Designing a minibinder against adenosylcobinamide kinase

The target was adenosylcobinamide kinase from Eubacteriales, an enzyme of vitamin B12 biosynthesis.

Its sequence, which may represent one domain of the protein, was: MILVIGARASGKLDYVKSLGYSDTDIANGVLDGRKVVYNLQNVVFRDPENAPNLLDELLQKEVVVCDEVGSGVIPLERGERLAREAAGRLCIQLAKRASRVVRLVCGLATIIKE

The starting binder, 78 residues long, was: GKLTKEQIEDAIEGSEFYIDIVAELLKDKEEADKIIENAADTFNRILEMFEDYDEEDVEYIRSIFENILDEMEDIKNQ

Computed backbone of the complex, before any changes:
Amino acid sequence: MILVIGARASGKLDYVKSLGYSDTDIANGVLDGRKVVYNLQNVVFRDPENAPNLLDELLQKEVVVCDEVGSGVIPLERGERLAREAAGRLCIQLAKRASRVVRLVCGLATIIKE
Amino acid sequence: GKLTKEQIEDAIEGSEFYIDIVAELLKDKEEADKIIENAADTFNRILEMFEDYDEEDVEYIRSIFENILDEMEDIKNQ
Repeated sequence: MILVIGARASGKLDYVKSLGYSDTDIANGVLDGRKVVYNLQNVVFRDPENAPNLLDELLQKEVVVCDEVGSGVIPLERGERLAREAAGRLCIQLAKRASRVVRLVCGLATIIKE
Repeated sequence: GKLTKEQIEDAIEGSEFYIDIVAELLKDKEEADKIIENAADTFNRILEMFEDYDEEDVEYIRSIFENILDEMEDIKNQ
């Protein structure tokens, strides 16, 4: 499984397509039978308490893509902060198990792990 | 040229999320130098994309990248 992270609009989708995946392979903000999960943070945000339970299914995916959901400089509501923390913790567990971890910044890919 | 606010924000957005993931991966000491080197290379390539931009904007982005790399080095050496 390849984990792809980066800020919104950092080039993550283009990177996924460069690996050979088409739009029909990509589940956007949902977790279903497709090979690629895109916008994983949206899956987590709907039910943050369930995030740890997604790990085993996500590890069976070919590619998992998540926005870097940081706090930034603006304070967050407690519920929003907890949801972002759940996505972060899930992605730490994914990164430990992934065969490759890639970060996109300004359209440039950095291999963090392989 | 002058860096857009969006380009500056992209350079710093999500760094806490990224650092938390990297902190876990840096526990593998055999990979730690490679992880930091790849980050430094990427940041340098990004700065080269901006070399025709306003020097103060570029230096601001450079300082952000240097702080991230320093934090990664600190985590590696723990």

The site combined a target helix bearing A87, G88, C91 and K96, strand residues such as I5, R103, T110 and I112, and loops around E68 and C106. Binder helix 1 lay against the target helix and nearby strands, while helix 2 followed the stretch from V105 to I112. All structures and binding outcomes here were computed predictions rather than measurements. Each step mutated the best design so far, called the template, and was compared with it.

Step 1 made L25A in binder helix 1, and the design ranked far lower. The leucine had rested against target A95, V101, I112 and K113. With alanine, the binder could not be placed on the target with confidence. A methyl group cannot fill the space of a leucine, so the mutation probably removed a hydrophobic anchor.

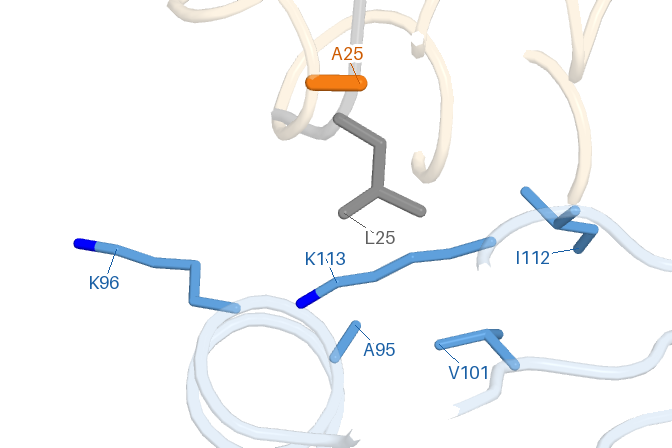
L25A laid onto the template's pose near target A95, V101, I112 and K113, with the old side chain gray, the new one orange and target residues blue. Here and below, any dashes link polar atoms that lie close in one sampled model; the text goes by what most predictions agree on, which may be fewer bonds.

Step 2 introduced F17V, and predicted affinity decreased sharply. The phenylalanine on helix 1 had spanned target loop residues E68 and V69 and helix residues A87, G88 and C91. Valine reached only the loop. Glycine and alanine leave room on a helix surface for a large side chain, and valine was apparently too short to use it.

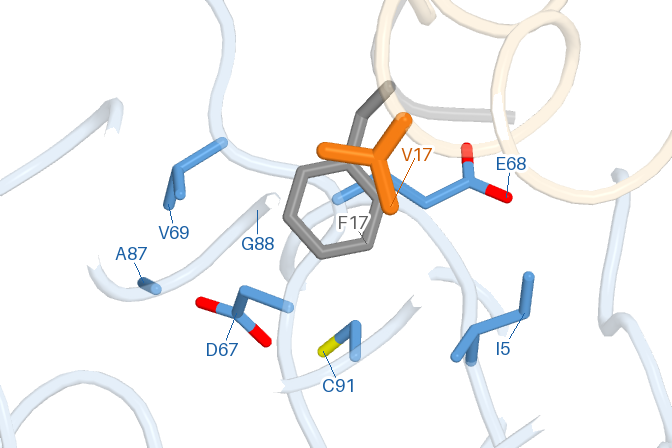
F17V beside target E68, V69, A87, G88 and C91.

In step 3, E6K left the ranking about the same. The glutamate, early in helix 1, had no lasting contact with the target, and the lysine sat near target R8. Like charges repel, but these flexible side chains may have had room to avoid each other. The starting design remained the template.

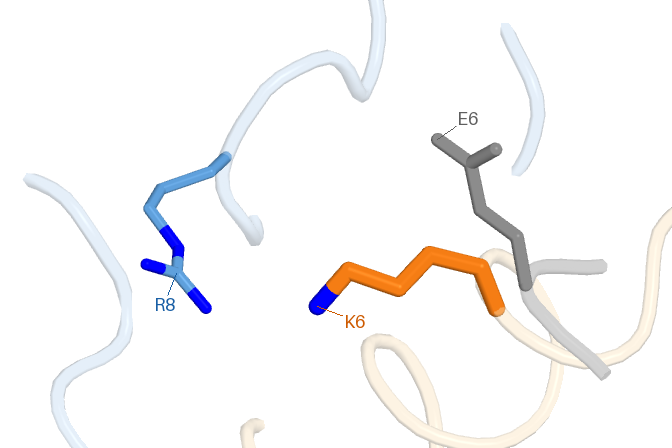
E6K beside target R8.

Step 4 combined E13V, Y18R, D20E and I21M in helix 1, and was predicted to impair binding severely. Binder Y18 had lain against target R103 and I112, and I21 against I5, C91 and I92, whereas E13 and D20 had only grazed the surface. The variant had no reliable placement. An arginine next to target R103 could have been repelled, and methionine could have disturbed the packing, but neither effect was isolated.

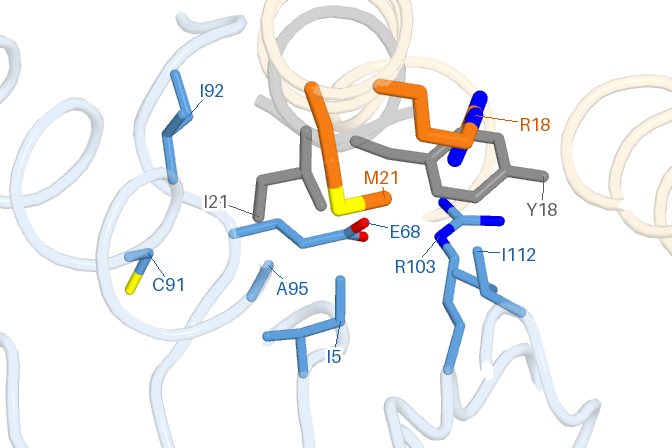
I21M and Y18R among target I5, C91, I92, R103 and I112.

Step 5 tried M49R in helix 2, with essentially no change in predicted affinity. Methionine's nonpolar contact with target L108 gave way to a hydrogen bond from arginine to the backbone of target C106. The exchange seemed roughly even, and the mutation was not kept.

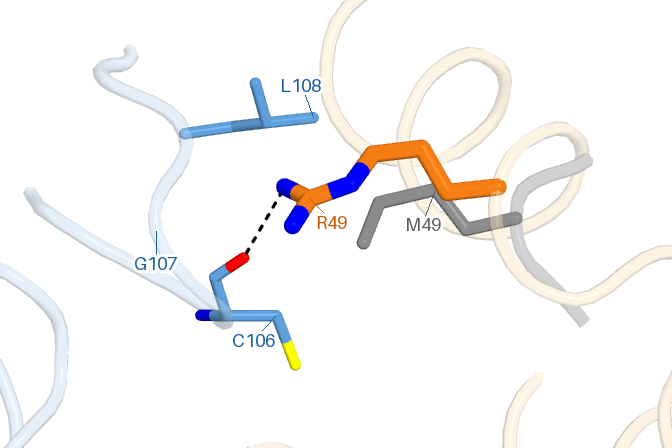
M49R near target C106, G107 and L108.

Step 6 made Y18F, which ranked higher and became the template. Both rings lay against target R103 and I112, and they differed only by tyrosine's hydroxyl. Partly burying a hydroxyl without a good partner is costly, which may explain the preference. Elsewhere, binder T42 gained target L108, while I21 and E24 lost target I92 and E24 lost its salt bridge to target K96. The contacts alone therefore did not explain the gain.

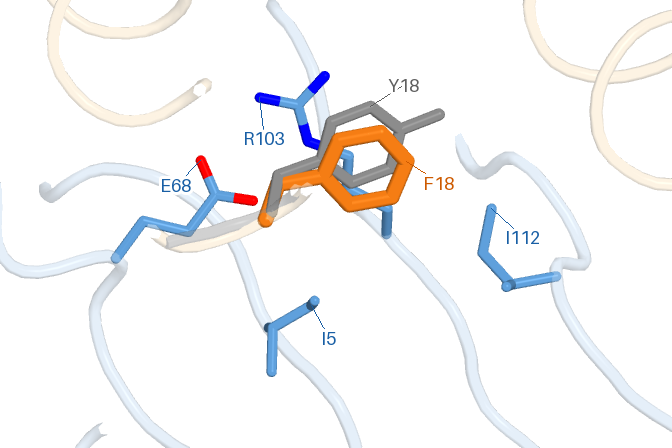
Y18F beside target I5, E68, R103 and I112.

With E31R in step 7, the design ranked level with the template. The glutamate on helix 2 had made no consistent contact, and the arginine leaned against target K113. Any benefit of that packing may have been offset by the two positive charges. The template stayed as it was.

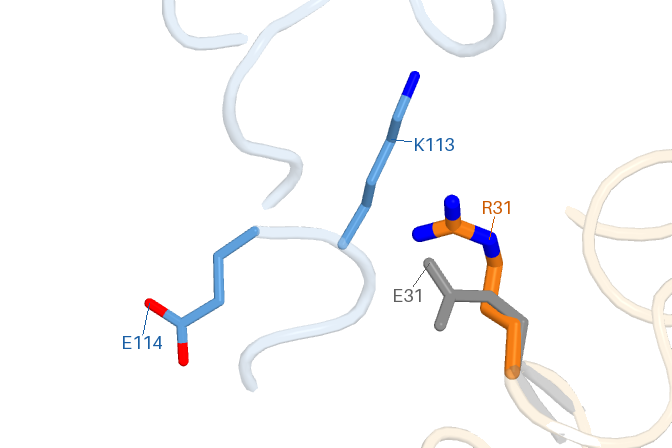
E31R near target K113 and E114.

Step 8 brought together Q7V, D10E, D20F and I46M, and ranked far worse. Binder position 7 remained marginal, and position 10 lost its salt bridge to target R8. The new F20 reached target G88 and I92, while M46 kept target V105 and exchanged C106 for L108. Binder F17 also lost target C91, and R45 lost L108. The added hydrophobic contacts apparently did not make up for the disruption, though no single mutation could be blamed.

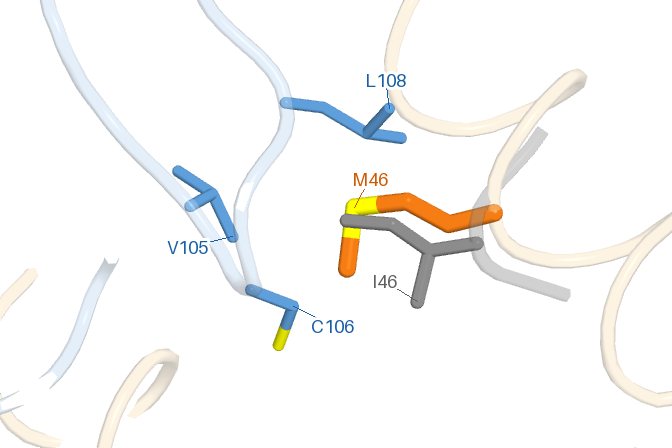
I46M beside target V105, C106 and L108.

Step 9 combined E6K, E31R, A39E and I46V, and predicted affinity increased. On helix 2, A39 had only brushed target T110, but glutamate lay against it, hydrogen-bonded to it and formed a salt bridge with target R103. The smaller V46 kept target C106 and gave up V105, and binder F18 gained target I5. K6 again sat near target R8, and R31 made only glancing contact.

Since E6K and E31R had each been neutral alone, the charge pairing of E39 was a plausible source of the gain, but it was never separated from the other changes. All four mutations entered the template.

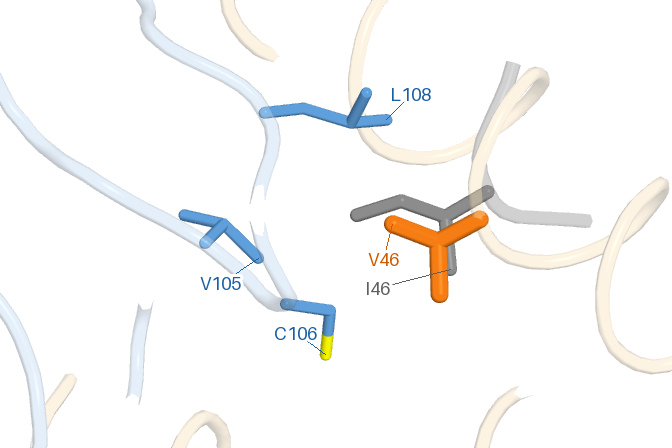
I46V beside target V105, C106 and L108.

Step 10 made E13Q, F18L, R31M and V46M, and the ranking fell far lower. Binder F18 had contacted target I5, E68, R103 and I112, and leucine retained only R103 and I112. Q13 stayed peripheral, M31 found no stable partner, and M46 moved from target C106 to V105 and L108. Among other shifts, binder F17 lost target A87 and V22 lost I112. Removing the ring was a likely cost, although methionine 46 had also been present in step 8 and could have contributed.

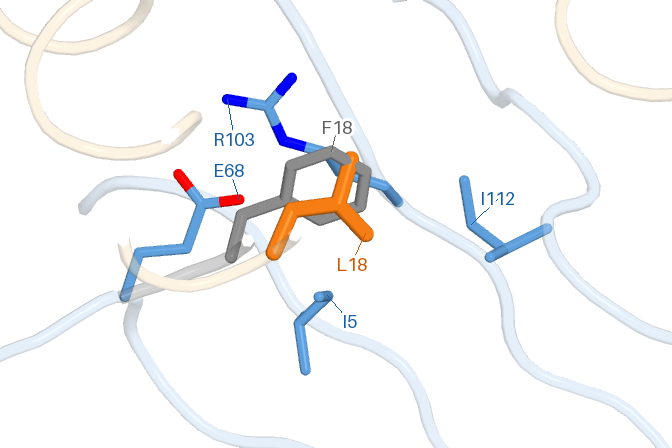
F18L beside target I5, E68, R103 and I112.

In step 11, F17W was predicted to improve binding. Tryptophan kept the contacts with target E68, V69, A87 and G88, added I5, R84 and C91, and hydrogen-bonded to the backbone of R84. Nearby, binder I21 moved from target I5 to G88. The indole is larger than a phenyl ring and carries an NH donor, so it probably filled this hollow better while satisfying a backbone carbonyl. That reading also fitted the poor result for valine. W17 was carried forward.

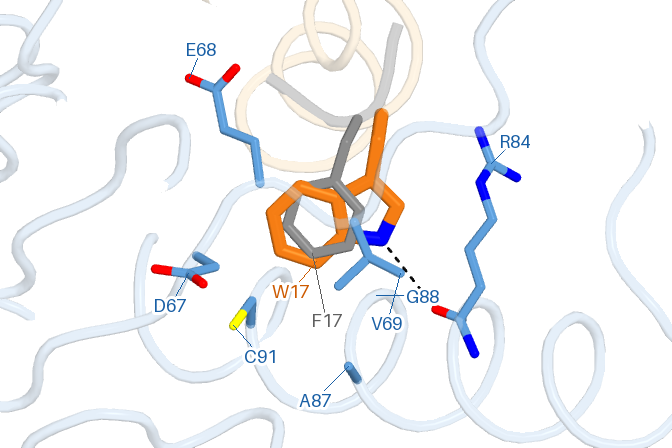
F17W among target E68, V69, R84, A87, G88 and C91.

Step 12 tested R31W, which ranked much worse. Arginine had skimmed target I112 and K113, and tryptophan settled against K113. Binder T42 gained target V105, but W17 lost both its packing and its hydrogen bond with R84, and F18 lost E68. A bulky group at the edge may have nudged the central aromatics out of position.

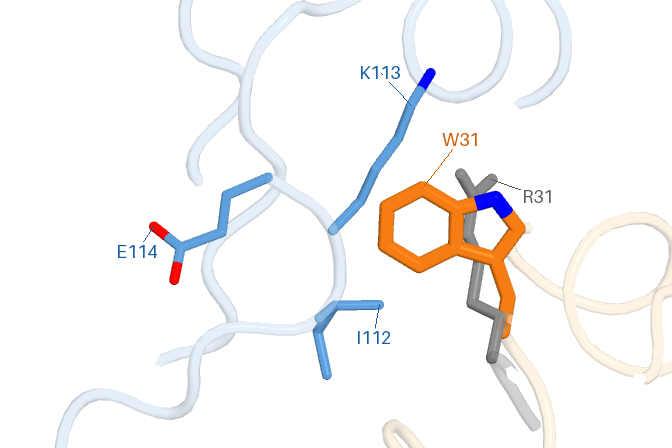
R31W near target I112, K113 and E114.

Step 13 introduced F18D, with a large decrease in predicted affinity. Aspartate formed a salt bridge with target R103 but gave up the ring's contacts with I5, E68 and I112. The binder shifted, and W17 lost target I5 and R84, including the hydrogen bond. A charge pair here seemed a poor substitute for hydrophobic bulk.

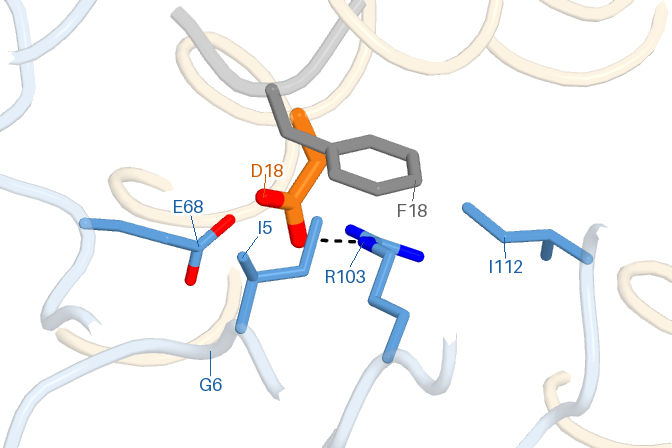
F18D beside target I5, E68, R103 and I112.

Step 14 combined E9S, W17F, R31Q and F43Y, and ranked lower. Neither S9 nor Q31 engaged the target steadily. Returning to phenylalanine at position 17 removed the contacts with target I5 and R84. Binder Y43 gained a hydrogen bond to target R103 while S15 lost one, and F18 lost target I5 and E68. Step 11 made the loss of tryptophan the likeliest cause, though the other mutations may have played a part.

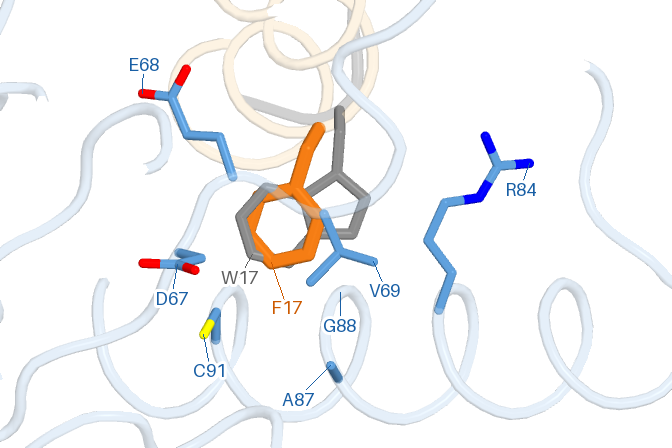
W17F among target E68, V69, R84, A87, G88 and C91.

After E24N in step 15, predicted affinity was about unchanged. Both side chains on helix 1 rested against target K96. The salt bridge there had already disappeared in step 6, which may be why removing the charge mattered little. The template kept E24.

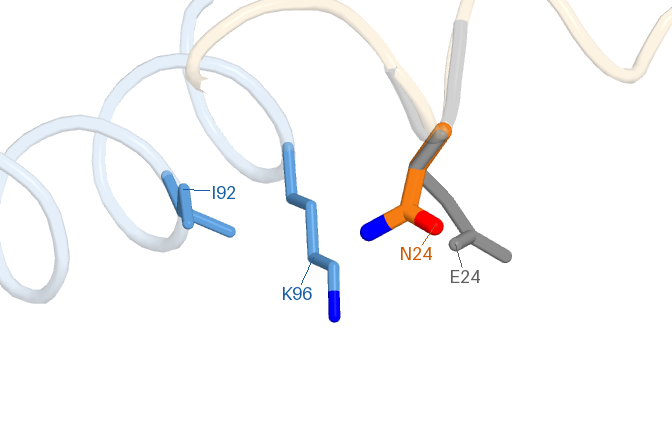
E24N near target I92 and K96.

Step 16 made K27F, and the design ranked far lower. This helix 1 lysine had no persistent target contact, yet the variant could not be positioned reliably, so the contacts offered no explanation. An exposed aromatic might have altered how the binder's own helices were arranged.

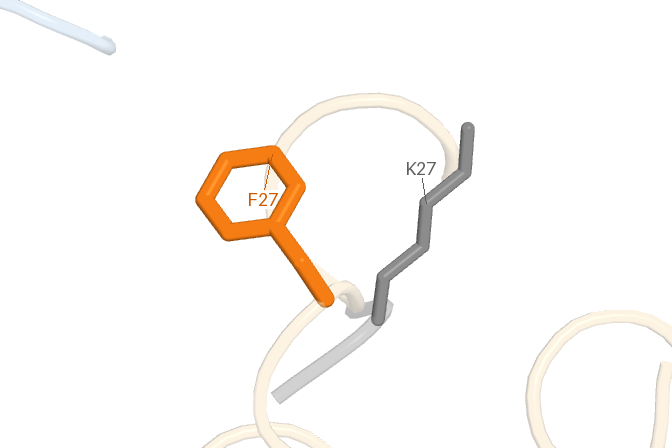
K27F on the binder, with no target residue close enough to be drawn.

The best design was the one from step 11, which carried E6K, F17W, Y18F, E31R, A39E and I46V. It ranked far higher than the start, and its interface was predicted with confidence.

Its sequence was: GKLTKKQIEDAIEGSEWFIDIVAELLKDKERADKIIENEADTFNRVLEMFEDYDEEDVEYIRSIFENILDEMEDIKNQ

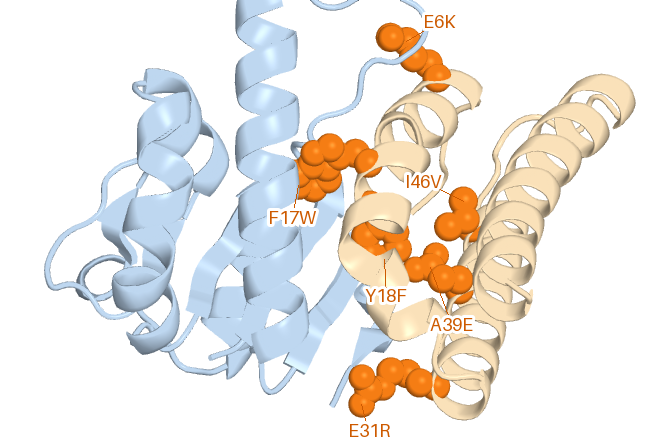
The whole final complex, with the target pale blue, the binder pale orange and side chains that differ from the start as orange spheres.

The predictions favored a hydrophobic face on binder helix 1 built around two aromatics. Tryptophan at 17 bridged the target's E68 loop and the helix around G88, and phenylalanine at 18 covered target I5, R103 and I112. I21, V22 and L25 extended this face, with leucine strongly preferred to alanine at 25. Helix 2 supplied polar partners: N38 for the backbone of target I111, E39 for R103 and T42 for T110. Beyond them, binder V46 met target C106, and R45 and M49 met L108. Support for E39 and V46 came only from a combined step.

Binder positions 6, 24 and 49 tolerated the polar or charged replacements tried. The predictions disfavored shrinking 17 or 25, replacing the ring at 18 with a charge, and placing large aromatics at the peripheral positions 27 and 31. New contacts generally did not raise predicted affinity when they came at the expense of the packing at 17 and 18.